User: The target is Oxalobacter DNA polymerase III subunit chi: MTKIEFRTHIADKINYTCRWVRKAFLNAPDSRIVILSSDRNLLNRLDDALWTFSDSDFLPHAMLGDRLASRSPVLLTYDDQCEMPHHQILVNLSPAIPACYARFDRLIELVSTETADTEAGRQRYVHYRERGYALHHEMAK
The starting binder is this nanobody: QLQLVESGGGLVQAGGSMRLSCAASRNVDDEFAGWHRQAPGKQRELVAKIRLDRVNYADSVKGRFTISRDNTKNTVYLQMNSLKVEDTAVYYCAARFLTKNKMYWGQGTQVTVSS

Predicted complex (target, then binder):
Amino acid sequence: MTKIEFRTHIADKINYTCRWVRKAFLNAPDSRIVILSSDRNLLNRLDDALWTFSDSDFLPHAMLGDRLASRSPVLLTYDDQCEMPHHQILVNLSPAIPACYARFDRLIELVSTETADTEAGRQRYVHYRERGYALHHEMAK
Amino acid sequence: QLQLVESGGGLVQAGGSMRLSCAASRNVDDEFAGWHRQAPGKQRELVAKIRLDRVNYADSVKGRFTISRDNTKNTVYLQMNSLKVEDTAVYYCAARFLTKNKMYWGQGTQVTVSS
């Protein structure tokens, strides 16, 4: 059963996501991560940020549509309907429920401080709770 | 296994130029590649990195160094211009395959900039 974790009060989703990905690889080098957002501009900015974030190594990642996407340990995607190459960790940046979330071992829900995003995050929290998922919640630092 | 072999290092006067080459033992066209350096008593630091048509530079070398590659030769280059004594270090070629999540390193080449 998917383990669902909320990270709330995020001031900067891009910076937080970069820090999260880097920490995940430090703790478990074989991690496989899918990062989902319906916002193409946000994904493009995240792609650039992941490119520049680490001064000591390369954070491997690929966008949906890249010919290496199925081979990348980190996939950035706007499409939650397609078959995913990984089933370990899904990071959701979107306000909507990811259609594919139950196929993953872990779902990481990121919620910013923006009012509309906070409300959408609350609705997702209720959705998972009503379906019997155990939810872990932390405020971002 | 990926092997990376650096060449082109040596002694150069301040204000001079030097080009480093990194030959890869197999195709790395779509992978991350770059150059790091380590001065005596300092931590290894990123100098430049490249993937496809994307490049990134450390602030300390921006405008003076240029990373490029020749995919027909599986070779990554670092053109270093306007060299300073502070650029003295061992320079390492590095690469990472998307599929392996592991950094591969060359053995390094010494660059010494004399005043």
Where do they meet?

Advisor: The site centres on target W51, F58 and P60, flanked by acidic D47 and D48 and basic R67 and R71. All three binder CDRs contribute; numbering is sequential along each chain, not an antibody scheme. Nothing here has been made or measured: structures and outcomes are computed.

User: Is A to E at position 33 favourable for binding?

Advisor: It is predicted to be neutral. Both side chains at this CDR1 position only graze target F58, and binder E31 loses its salt bridge to target R71. The parent sequence, meaning the best so far, stays unchanged.

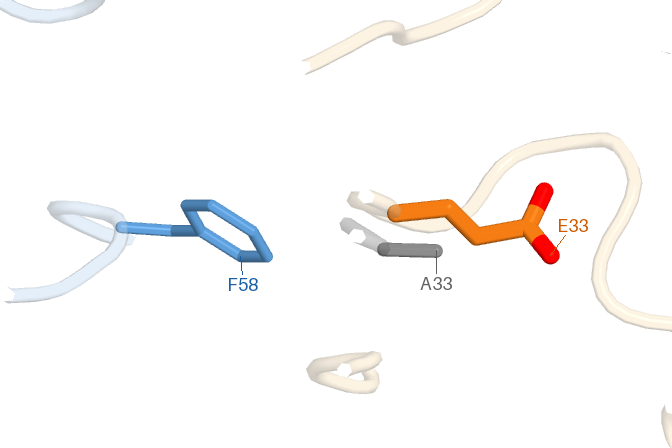
A to E at position 33 near target F58, with the old side chain gray, the new orange and target residues blue. Each close-up shows one of several predicted models, with close polar atoms joined by dashes; the text goes by what most predictions agree on, which may be fewer bonds.

User: Would F to Y at position 32 with N to L at position 56 bind better or worse?

Advisor: Better, by prediction, and both swaps are kept. In CDR1, Y32 still lies against target W51 and F58, though no longer P60 and H61. In CDR2, L56 covers target T52 as well as W51. Leucine may suit that nonpolar surface, but neither swap is isolated.

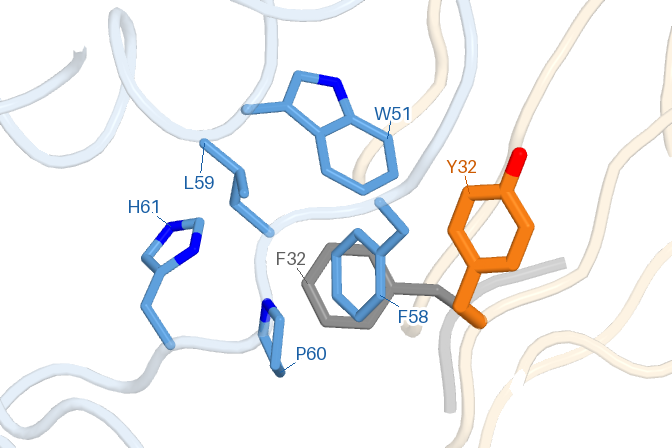
F to Y at position 32, with target W51, F58, P60 and H61.

User: What are L to D at position 56 and L to Y at position 98 likely to do?

Advisor: Diminish predicted binding, so both are dropped. Binder D56 hardly reaches target W51 and T52, while Y98 in CDR3 keeps target L68 but loses F58 and P60. Either loss of hydrophobic packing could be responsible.

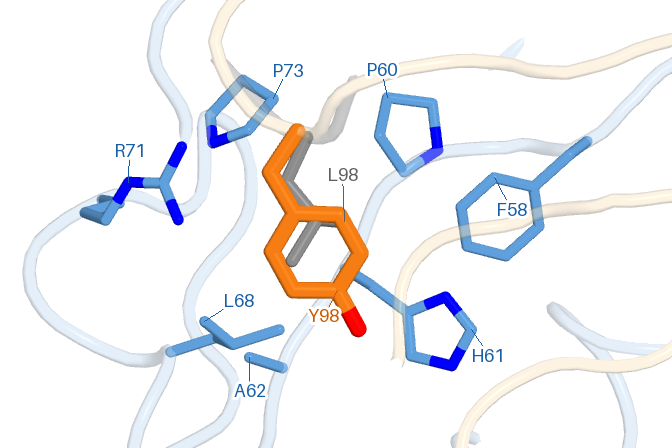
L to Y at position 98, with target F58, P60 and L68.

User: How does M to T at position 103 look?

Advisor: Poor; modelled binding deteriorates, and the parent sequence stands. This CDR3 methionine rests against target D57, whereas threonine makes no lasting contact, perhaps being too short in this pose.

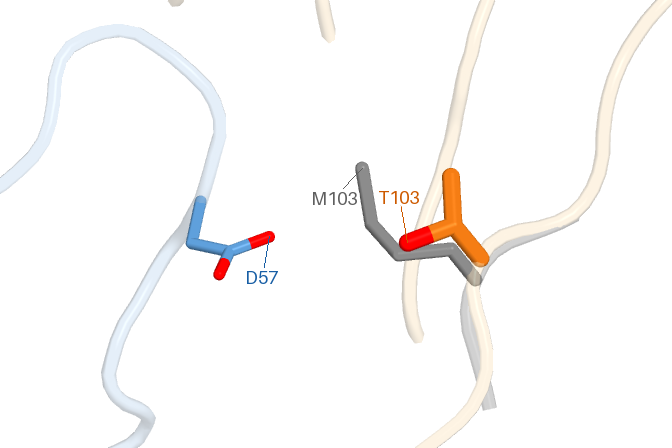
M to T at position 103, with target D57.

User: Which way does binding move with Y to F at position 32, K to G at position 49, I to R at position 50 and N to Q at position 101?

Advisor: Downward in the prediction, so none is kept. Glycine removes the packing and backbone hydrogen bond that K49 in CDR2 makes with target W51. Binder F32, R50 and Q101 preserve much of their predecessors' contact, making glycine the likeliest, though unproven, cause.

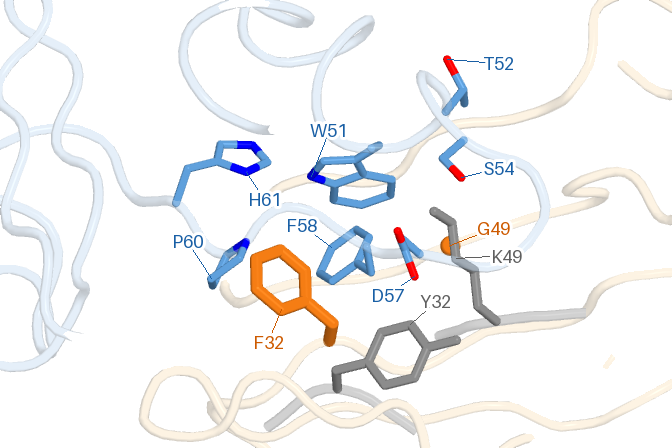
Y to F at position 32 and K to G at position 49, with target W51, F58 and H61.

User: Can I order R to Y at position 96 without losing binding?

Advisor: Binding is expected to hold steady, so the parent sequence stays. This CDR3 tyrosine gives up arginine's hydrogen bond to the target F58 backbone but touches both F58 and P60, apparently an even trade.

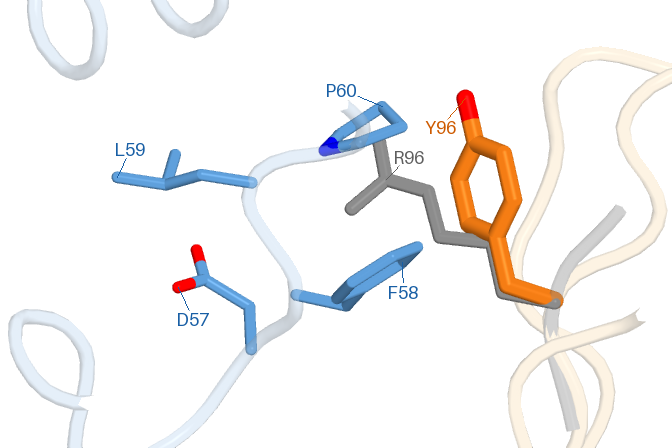
R to Y at position 96, with target F58 and P60.

User: Is L to W at position 56 a favourable change?

Advisor: Neither favourable nor harmful, as computed, and leucine stays. Tryptophan also covers target W51 and T52 and extends to D55, suggesting that extra bulk fits but adds little.

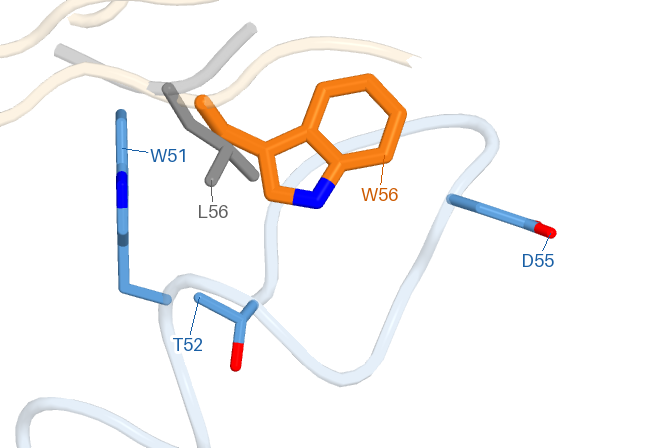
L to W at position 56, with target W51, T52 and D55.

User: Would Y to G at position 32 bind better or worse than the parent sequence?

Advisor: Far worse, by prediction, so tyrosine stays. Without the ring, this position's packing against target W51 and F58 disappears, probably leaving a gap at the centre of the interface. Glycine may also loosen the loop.

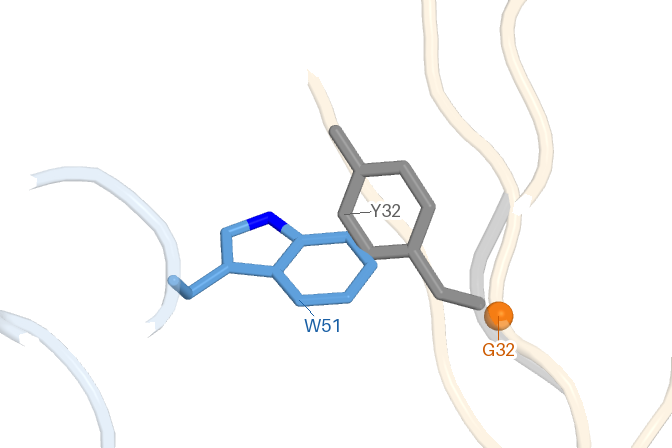
Y to G at position 32 near target W51, with the old binder laid onto the new pose.

User: What's R to H at position 51 likely to do?

Advisor: Greatly enhance predicted binding; this variant becomes the parent sequence. The CDR2 histidine stays against target W51 but loses arginine's salt bridge to target D66. Meanwhile, binder D30 gains a salt bridge to target R71, and binder L52 and L98 settle against target L68 and R71, respectively. The compact ring may let the loops seat better.

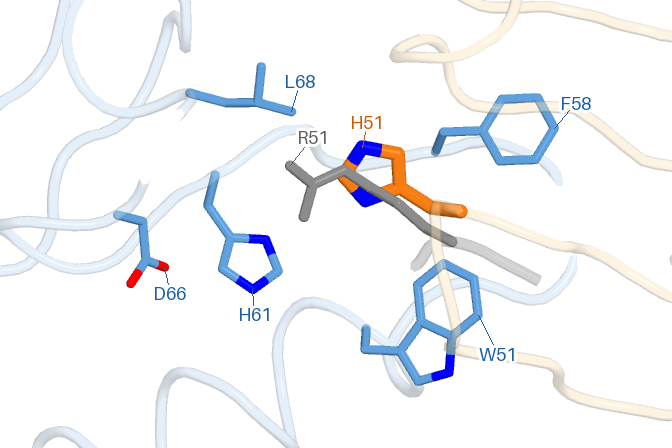
R to H at position 51, with target W51, D66 and L68.

User: How does R to Y at position 96 look on this parent sequence?

Advisor: Unremarkable, with modelled binding about the same, so it is not kept. Both residues contact target F58 and P60, and losing the backbone hydrogen bond again seems to cost little.

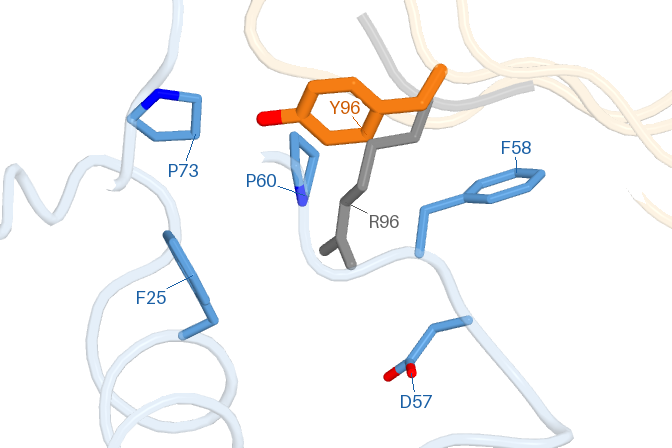
R to Y at position 96, with target F25, F58 and P60.

User: Give the direction of any change for A to M at position 94 with K to L at position 100.

Advisor: No change is predicted, and neither CDR3 swap is kept. Methionine meets target F58 as alanine does, while either residue at position 100 only skims target P29.

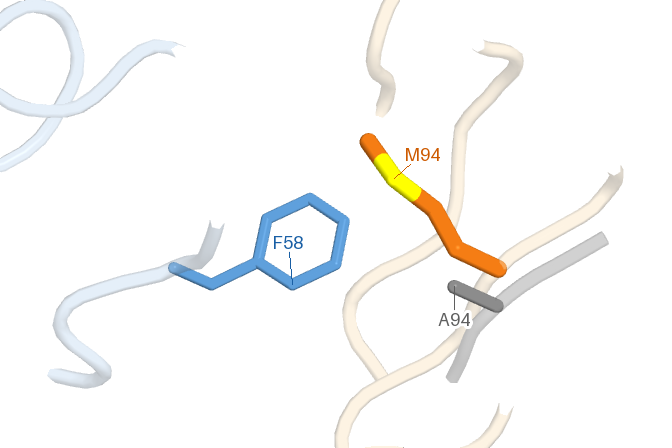
A to M at position 94, with target F58.

User: Can I order R to Y at position 96, T to D at position 99, N to S at position 101 and M to T at position 103 together without losing binding?

Advisor: Binding is expected to improve, and all four carry forward. Binder Y96 and T103 maintain packing against target F58, D99 has no stable partner, and S101 loses asparagine's contacts with target F25 and P29. These contacts don't explain the gain, and no single swap can be credited. Unlike in the earlier variant, T103 reaches the target, so its effect may depend on its surroundings.

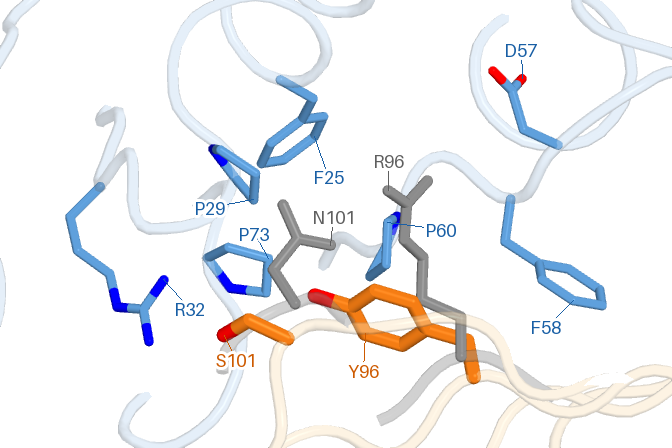
R to Y at position 96 and N to S at position 101, with target F25, P29, F58 and P60.

User: Is E to D at position 31 with S to D at position 101 favourable?

Advisor: Neutral, as modelled, so neither is adopted. The shorter binder D31 loses the salt bridge to target R71, while binder D101 forms one with target R32. The two may cancel.

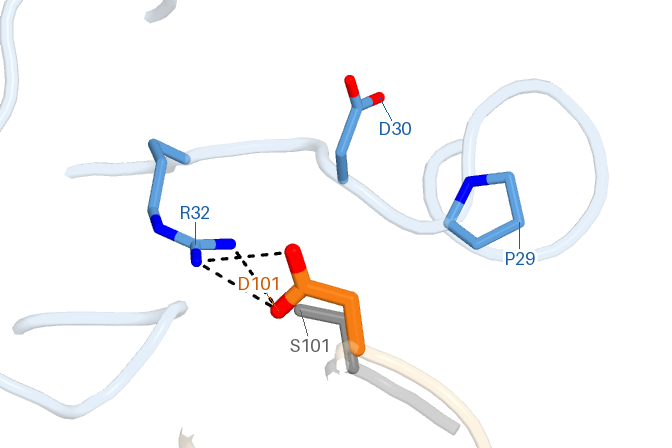
S to D at position 101, with target P29, D30 and R32.

User: Would D to W at position 30 with A to I at position 94 bind better or worse?

Advisor: Worse, by prediction, and both are dropped. In CDR1, D30 pairs with target R67 and R71 and touches L68; tryptophan does none of this. Lost charge pairing is a plausible cause, although binder I94, still against target F58, may contribute, since binder T103 loses that ring.

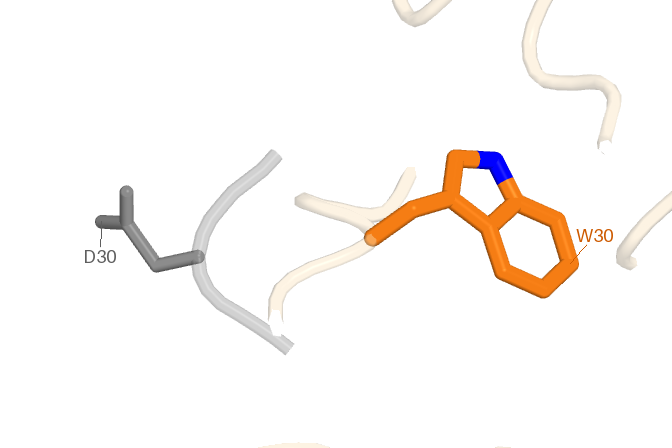
D to W at position 30, with the old binder laid onto the new pose.

User: What's V to T at position 55 likely to do?

Advisor: Likely nothing to predicted binding, so valine stays. This CDR2 position goes from brushing target W51 to a backbone hydrogen bond with it, without evident benefit.

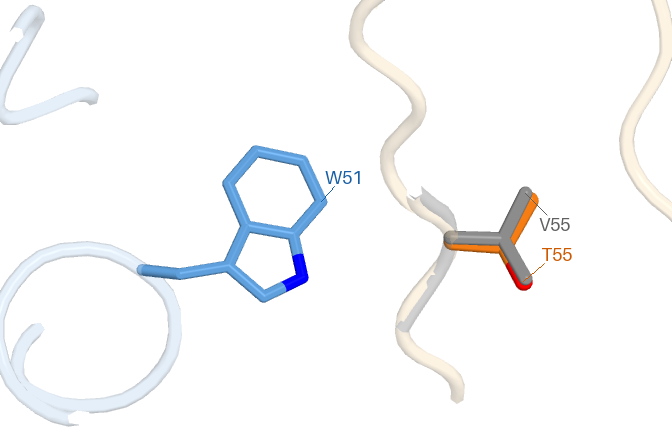
V to T at position 55, with target W51.

User: Which design is best overall?

Advisor: The one carrying Y32, H51, L56, Y96, D99, S101 and T103, predicted to bind far better than the start: QLQLVESGGGLVQAGGSMRLSCAASRNVDDEYAGWHRQAPGKQRELVAKIHLDRVLYADSVKGRFTISRDNTKNTVYLQMNSLKVEDTAVYYCAAYFLDKSKTYWGQGTQVTVSS

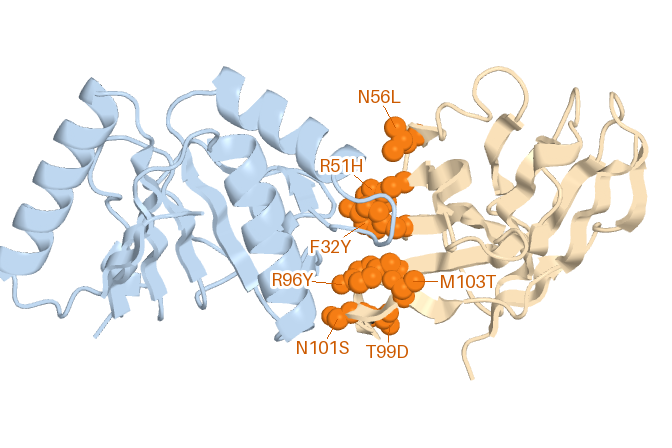
The final complex, with the target pale blue, the binder pale orange and side chains that differ from the start as orange spheres.

User: What does this target want from a binder?

Advisor: The predictions favour covering target W51, F58 and P60. On the binder, that means an aromatic ring at 32, histidine over arginine at 51, probably a hydrophobic residue at 56, and K49 hydrogen bonding to the target backbone. Position 96 accepts arginine or tyrosine. Around this core, binder D30 and E31 face target R67 and R71, and binder R54 pairs with target D47 and D48.

The predictions most clearly disfavour glycine at 32. Combined swaps also cast suspicion on glycine at 49, aspartate at 56, tyrosine at 98 and tryptophan at 30. Threonine at 103 hurts as a lone swap on an earlier parent sequence, and extra bulk at 56 or 94 brings no predicted gain.